Substitutions in a minibinder against a GGDEF domain-containing protein

The target was a GGDEF domain-containing protein from Micromonosporaceae.

Target sequence: MSLPLIMIATASVAFTLGGLTMWPFIRRLRNHLTDAIWQLEHDPVTGMLNRAGLIAAHATLAEADNAGPIIVALIDLDDFKPVNDTHGHDRGDEILVAVGDRIRDIAALHGGTAGRLAGDEYAALLPVRTHDLARIADTFVALISQPVELTADGKPITVTVTASVGLALAEATDPFEEVALRRADIAMYHAKHHGRNRHAVYEPGMAMPTADSRRGPRLRDRQLNDEAMA

Starting binder sequence: SLKEEIKEQVKILKEQYEKIDKHMPEKDKEEEKDQYEPFGEVIKELEEIADTLPEEEFLIKAAAIIGAHFAKMFLLNLQ

Folding the sequences together gives this model.
């Protein structure tokens, strides 16, 4: 048997054995890398887009050749910290998931997407199919306020949370956070200031109150403060 | 090859990371740094070993790097 043929045969066997011993390891690597790609843009509690995922989704719309107007909703759950204090972190997460599912479903009905920005704060990014922003906002308010049915200690319980909702129009080519989200944030703050469990729609001339009045927790759910987020 | 397939996934992760980095305001990057910066570090490490290691060593070390990343993120989520 010639030396080159022996070398080819030896290399083929070593490659095959290496592949067989590496296969479970390679499958784990692929799964972890796929999970890392997913986690960069998604909230692990709710499975919704996170802030980075919403930024990326908006950037796609802004870079489209025929980029047009968008609707941005900003949604803050009213008094969510007492819910965690009363029912514990695990029940709080179940409520975040249930509410997030409603927000995502409403956004999908309008052809859009939604995400969770921080503990009790969500956003939606919608194409403009109607200029009746108040009706869209009322749908968020009404459906979020529906009871959430949970199980605690083997017993059914029912929890209700409400939301303050701000909607705004912007162009897709407007800066997402400095213009589109800021307009929705101003509207949402007015909903909060006027009694919560309601919406406001941004109009030119709406103003944010002083920085002291505006200062509230806008924290990431993991890296800033668990207690504030939960 | 398997190395090239994994490198393509790392390229996808890098492109997503860079798109987010380009558009995320600096104050959000600061507030998110424990969640955000580990992805940048992992991408950099994976690219370095892709340039220097043959396939078998690359795959073993890449899995260790990503596994450590998930362990770190898991511990951060326990808080």
């Amino acid at each position: 048997m010639s030396l080159p043929l022996i070398m080819i045969a030896t290399a083929s066997v070593a490659f095959t054995l290496g592949g067989l011993t590496m296969w479970p390891f390679i499958r784990r690597l692929r799964n972890h890398l796929t999970d890392a790609i997913w986690q960069l843009e998604h909230d692990p509690v709710t499975g919704m887009l996170n802030r980075a995922g919403l930024i990326a989704a908006h950037a796609t719309l802004a870079e489209a050749d025929n980029a047009g107007p968008i609707i941005v909703a900003l949604i803050d759950l009213d008094d969510f910290k007492p819910v965690n204090d009363t029912h514990g972190h695990d029940r709080g997460d179940e409520i975040l998931v249930a509410v997030g599912d409603r927000i995502r479903d409403i956004a999908a009905l309008h052809g859009g997407t939604a995400g969770r920005l921080a503990g009790d704060e969500y956003a939606a990014l919608l194409p403009v199919r109607t200029h009746d922003l108040a009706r869209i906002a009322d749908t968020f308010v009404a459906l979020i306020s529906q009871p959430v049915e949970l199980t605690a200690d083997g017993k059914p319980i029912t929890v209700t949370v409400t939301a303050s909702v701000g909607l705004a129009l912007a162009e897709a080519t407007d800066p997402f956070e400095e213009v589109a989200l800021r307009r929705a944030d101003i509207a949402m703050y007015h909903a909060k200031h006027h009694g919560r469990n309601r919406h406001a729609v941004y109009e030119p001339g709406m103003a944010m109150p002083t920085a002291d009045s505006r200062r509230g927790p806008r924290l990431r759910d993991r890296q800033l403060n668990d207690e504030a987020m939960a | 090859s398997l190395k090239e397939e994994i490198k393509e996934q790392v390229k996808i992760l890098k492109e997503q990371y860079e798109k987010i980095d380009k558009h995320m305001p600096e104050k959000d990057k600061e507030e998110e740094k424990d969640q955000y910066e580990p992805f940048g570090e992992v991408i950099k490490e994976l690219e370095e070993i892709a340039d220097t290691l043959p396939e078998e060593e690359f795959l073993i070390k890449a899995a260790a790097i990503i596994g450590a990343h998930f362990a770190k993120m898991f511990l951060l989520n326990l808080q």

All structures and binding outcomes here were predicted by computation, and none was measured.

Round 1. D28→T, in the binder's second helix, was predicted to bind far better than the start. The aspartate had formed a salt bridge with target R51 but also sat near the negative charge of target E177. Threonine instead lay against E177 and hydrogen-bonded to it. Replacing repulsion with a hydrogen bond probably outweighed the lost salt bridge, and this variant became the running best.

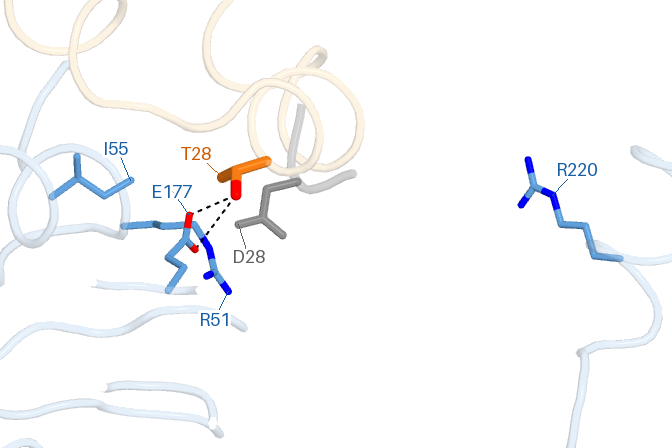
Binder D28→T near target R51, I55, E177 and R220, with the old side chain gray, the new one orange and target residues blue. These views use one predicted model apiece and draw its polar contacts as dashes; the description keeps to bonds found in a majority of the models.

Round 2. P25→H, in the loop after the binder's first helix, left predicted affinity essentially unchanged. Proline had rested against target E177, while histidine made a backbone hydrogen bond with E177 and both touched and hydrogen-bonded to E178. These bonds brought no evident gain, so P25 stayed.

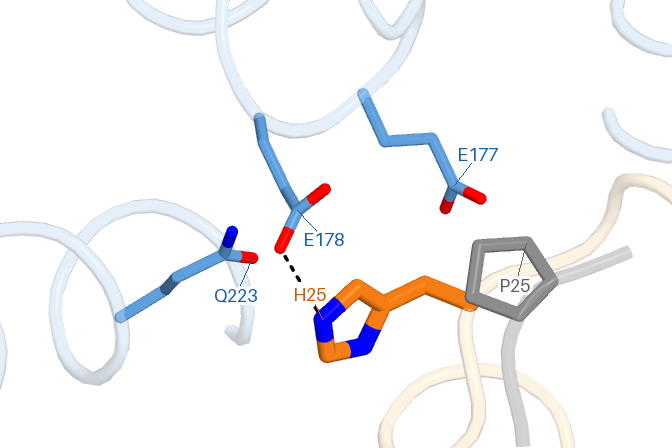
Binder P25→H beside target E177, E178 and Q223.

Round 3. With I6→L in the binder's first helix, predicted affinity fell. Isoleucine had contacted target L29 and L33, whereas leucine reached L29 and R30. Moving the side-chain branch apparently traded a good hydrophobic partner for a less suitable one, and I6 was retained.

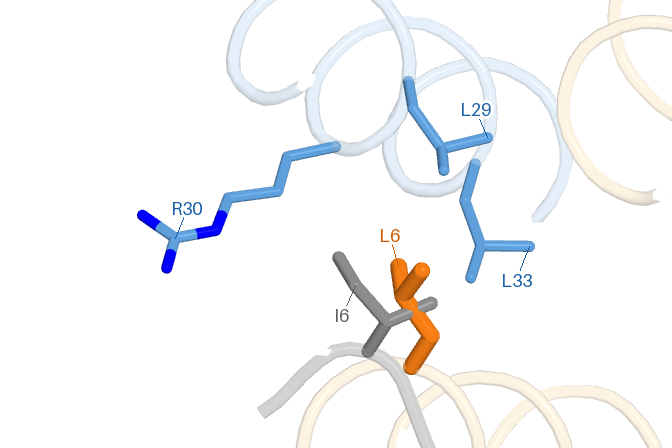
Binder I6→L with target L29, R30 and L33.

Round 4. Q16→K, also in the first helix, was predicted to stabilize the complex. Glutamine had only grazed target I37, L40 and E41. Lysine lay along I37 and formed a salt bridge with E41, so its hydrocarbon stem and charged tip both seemed well matched. K16 joined T28 in the running best.

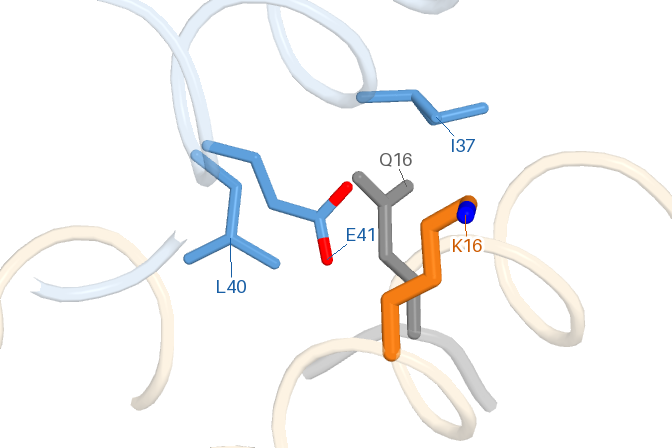
Binder Q16→K with target I37, L40 and E41.

Round 5. The predicted effect of E5→V, early in the first helix, was neutral. A salt bridge to target R30 gave way to simple contact. Elsewhere, binder I6 reached R30, binder Q9 hydrogen-bonded to its backbone, and binder A62 met target L29. Either these contacts compensated or the bridge had contributed little. E5 remained.

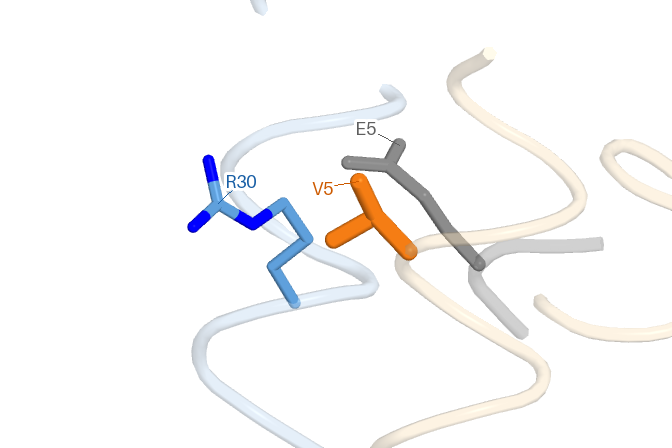
Binder E5→V next to target R30.

Round 6. F39→W, in the binder's second helix, was predicted to bind far worse. Both rings contacted target A36, Q39 and L40, and binder A62 gained contact with target L29, so the contacts alone did not explain the loss. The larger indole may have fitted poorly, and F39 was kept.

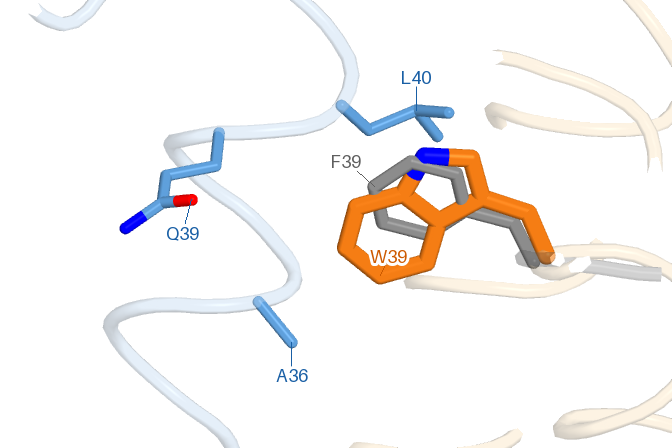
Binder F39→W with target A36, Q39 and L40.

Round 7. After I20→F in the first helix, predicted affinity fell sharply. Isoleucine had sat among target L40, E41 and A52. Phenylalanine lost E41, while binder Y36 now touched A52 and hydrogen-bonded to its backbone. This suggested that the bulky ring forced an unfavorable local rearrangement, and I20 stayed.

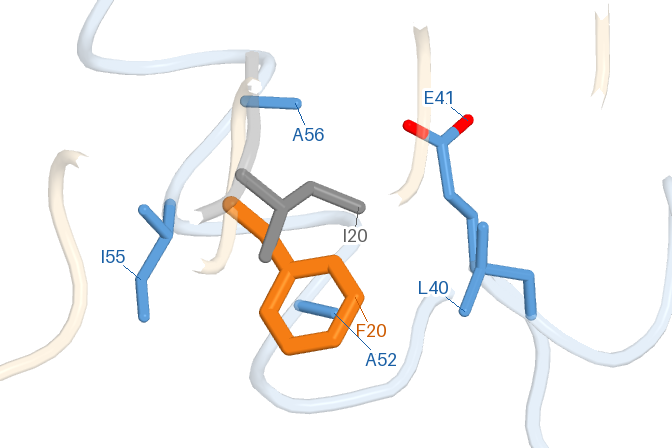
Binder I20→F among target L40, E41, A52, I55 and A56.

Round 8. L59→V, in the binder's third helix, made no appreciable difference to predicted binding. Leucine had skimmed target F25 and L29, and valine settled against I26 instead. Either aliphatic side chain seemed acceptable on this hydrophobic stretch, and the running best kept L59.

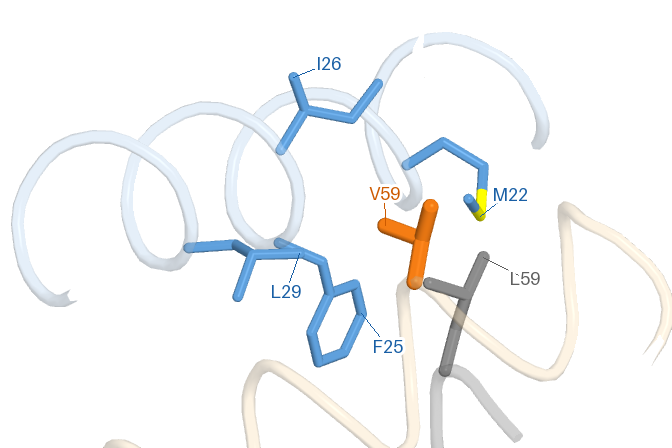
Binder L59→V near target M22, F25, I26 and L29.

Round 9. Y17→Q, in the first helix, was predicted to destabilize the complex severely. Tyrosine had leaned on target L40, which glutamine scarcely reached. The broad ring probably covered that leucine as a flexible amide could not, and a new contact between binder A62 and target L29 did not compensate. Y17 was retained.

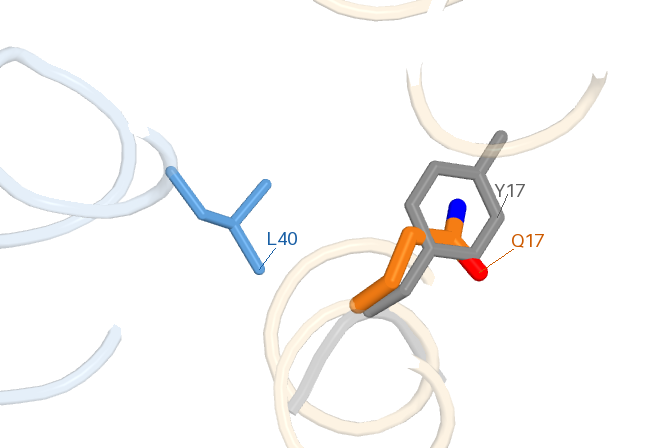
Binder Y17→Q beside target L40.

Round 10. With I66→A in the third helix, predicted affinity rose. Isoleucine had pressed against target H32 and L33, while alanine only brushed L29 and H32. However, binder L13 gained contact with target A36, and binder E56 and L59 with target M22. Removing bulk may have let the helices seat more closely. A66 was carried forward with T28 and K16.

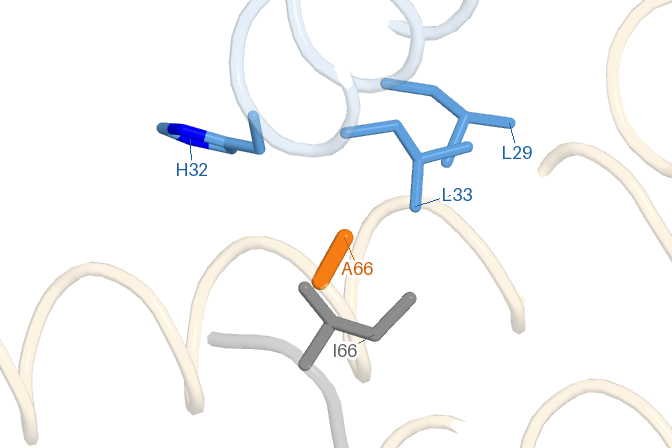
Binder I66→A with target L29, H32 and L33.

Round 11. For F39→H in the second helix, the predicted effect was negative. Histidine kept phenylalanine's partners, target A36, Q39 and L40, so no lost contact accounted for it. Taken with the tryptophan result, this suggested a site suited to phenylalanine's size and nonpolar character. F39 stayed.

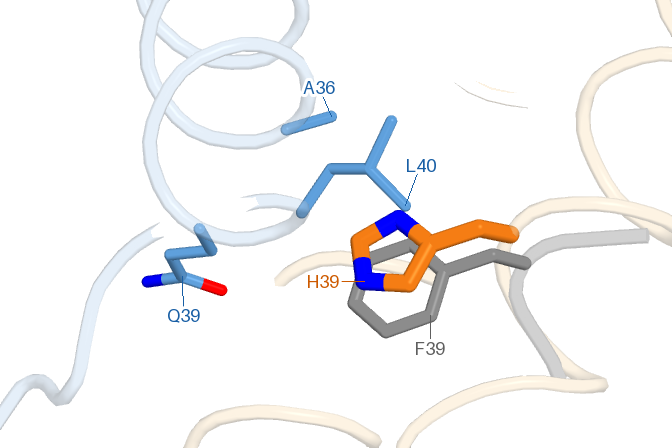
Binder F39→H with target A36, Q39 and L40.

Round 12. Q9→I, in the first helix, was predicted to bind worse. Isoleucine kept the contact with target L33 but lost the hydrogen bond to T34. Binder I6 shifted from L33 to target R30 and binder L13 left target L40, although binder L46 and L59 gained target L33 and I26, respectively. The hydrogen bond may have helped align the helix, and Q9 was kept.

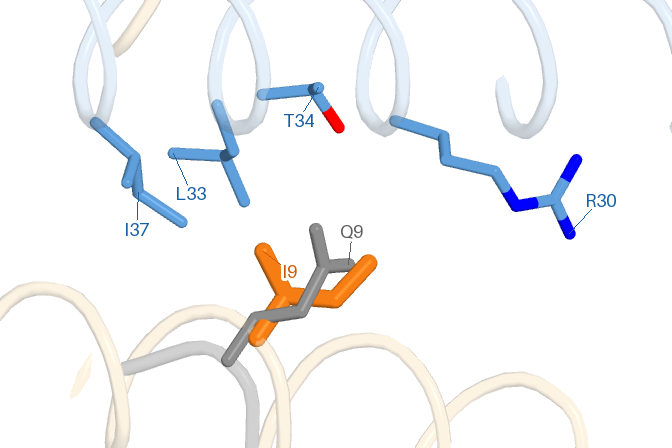
Binder Q9→I near target R30, L33, T34 and I37.

Round 13. E5→D, in the first helix, left predicted affinity level. The shorter acid preserved the salt bridge with target R30, while binder Q9 added a hydrogen bond to the R30 backbone and binder L59 touched target I26. As with valine, the position appeared tolerant, and E5 remained.

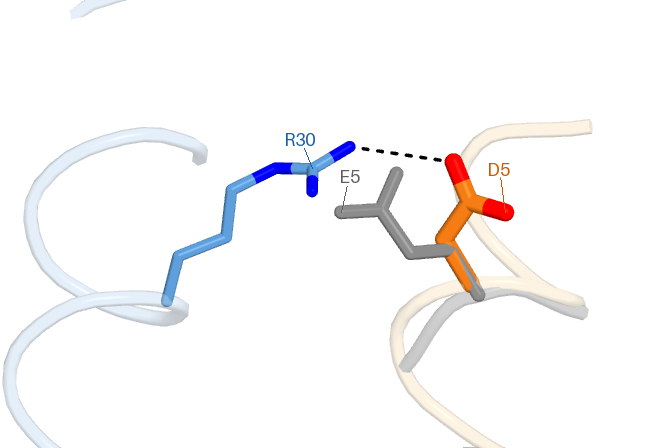
Binder E5→D next to target R30.

Round 14. Q79→L, at the binder's C-terminus, had a neutral predicted effect. Neither side chain engaged the target consistently, which probably left the added hydrophobic surface without a partner. The substitution was not carried forward.

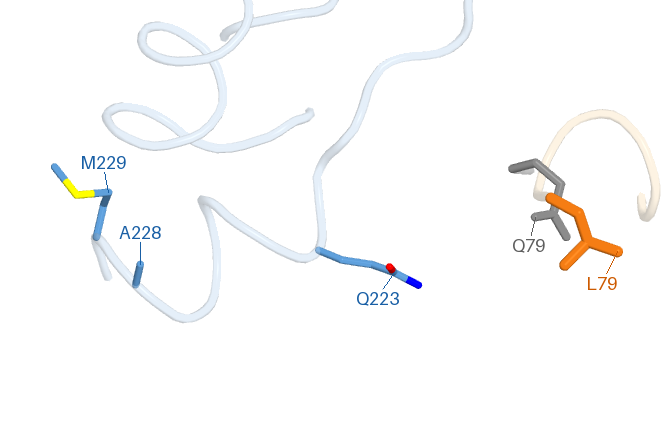
Binder Q79→L with target Q223, A228 and M229.

Round 15. E31→H, in the second helix, was predicted to bind much like the running best. Neither glutamate nor histidine held a lasting contact with the target, so the charge here seemed to matter little. E31 stayed.

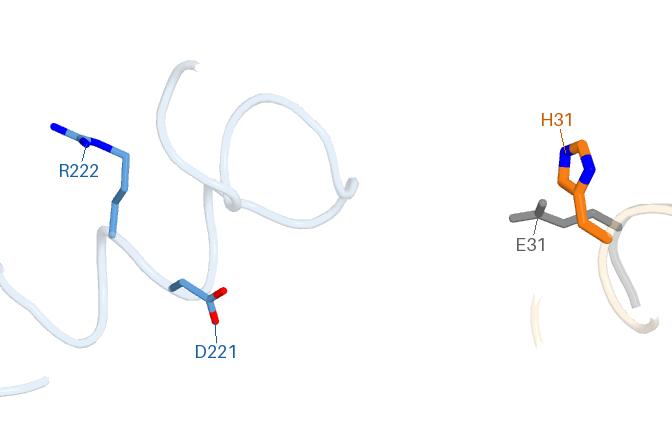
Binder E31→H with target D221 and R222.

Round 16. With A62→L in the third helix, predicted affinity fell steeply. Both residues touched target L29, but binder E56, L59 and I60 all lost target M22, while binder T28 gained target R51. Leucine probably acted as a wedge that lifted this end of the helix away, and A62 was retained.

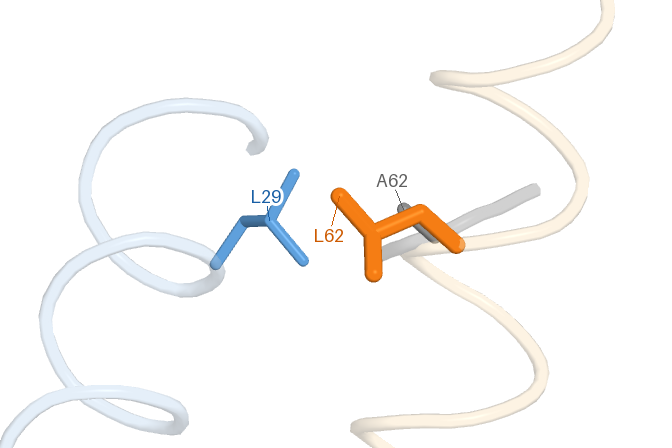
Binder A62→L beside target L29.

Round 17. A66→K, in the third helix, was predicted to destabilize the complex greatly. Alanine had lightly touched target L29 and H32, whereas lysine found no stable partner. Binder L13 also lost target L40, and binder E32 lost target R51. Since isoleucine had likewise fared worse than alanine, space was probably limited, and an unpaired charge may have added to the cost. A66 was kept.

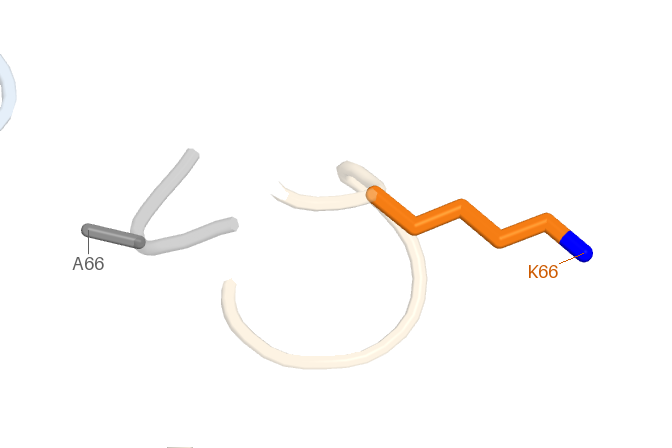
Binder A66→K, with the old binder laid onto the new pose and no target residue near enough to draw.

The best design overall combined D28→T, Q16→K and I66→A. It was predicted to bind far better than the start, with a confidently modelled interface.

Final binder sequence: SLKEEIKEQVKILKEKYEKIDKHMPEKTKEEEKDQYEPFGEVIKELEEIADTLPEEEFLIKAAAIAGAHFAKMFLLNLQ

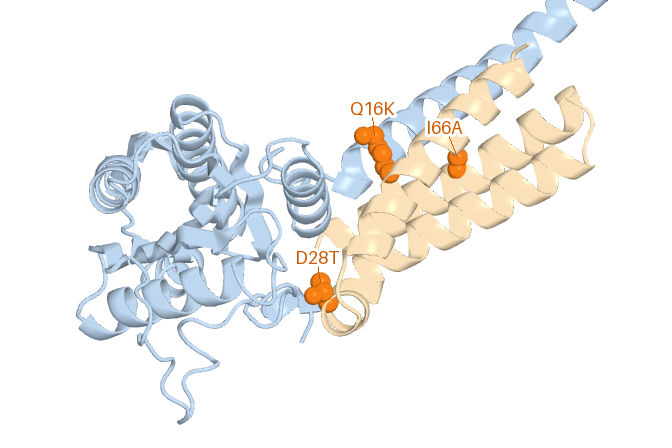
The final complex, with the target pale blue, the binder pale orange and side chains that differ from the start shown as orange spheres.

Against this target, the predictions favored closely fitted hydrophobic side chains along the helical face formed by target L29, L33, A36, I37 and L40. On the binder, that meant isoleucine at 6 and 20, tyrosine at 17 and phenylalanine at 39, each of which outperformed the replacements tried. Binder positions 62 and 66 favored alanine, apparently because small side chains let the third helix reach target M22.

The favored polar residues each had a specific partner: binder Q9 hydrogen-bonded to target T34, binder K16 paired with target E41, and the neutral binder T28 hydrogen-bonded to target E177. Binder positions 5, 25, 31, 59 and 79 were indifferent to the substitutions tried. The predictions argued against an acid at binder position 28, extra bulk at 20, 39, 62 or 66, more polar replacements for the rings at 17 and 39, and giving up the hydrogen bond at 9.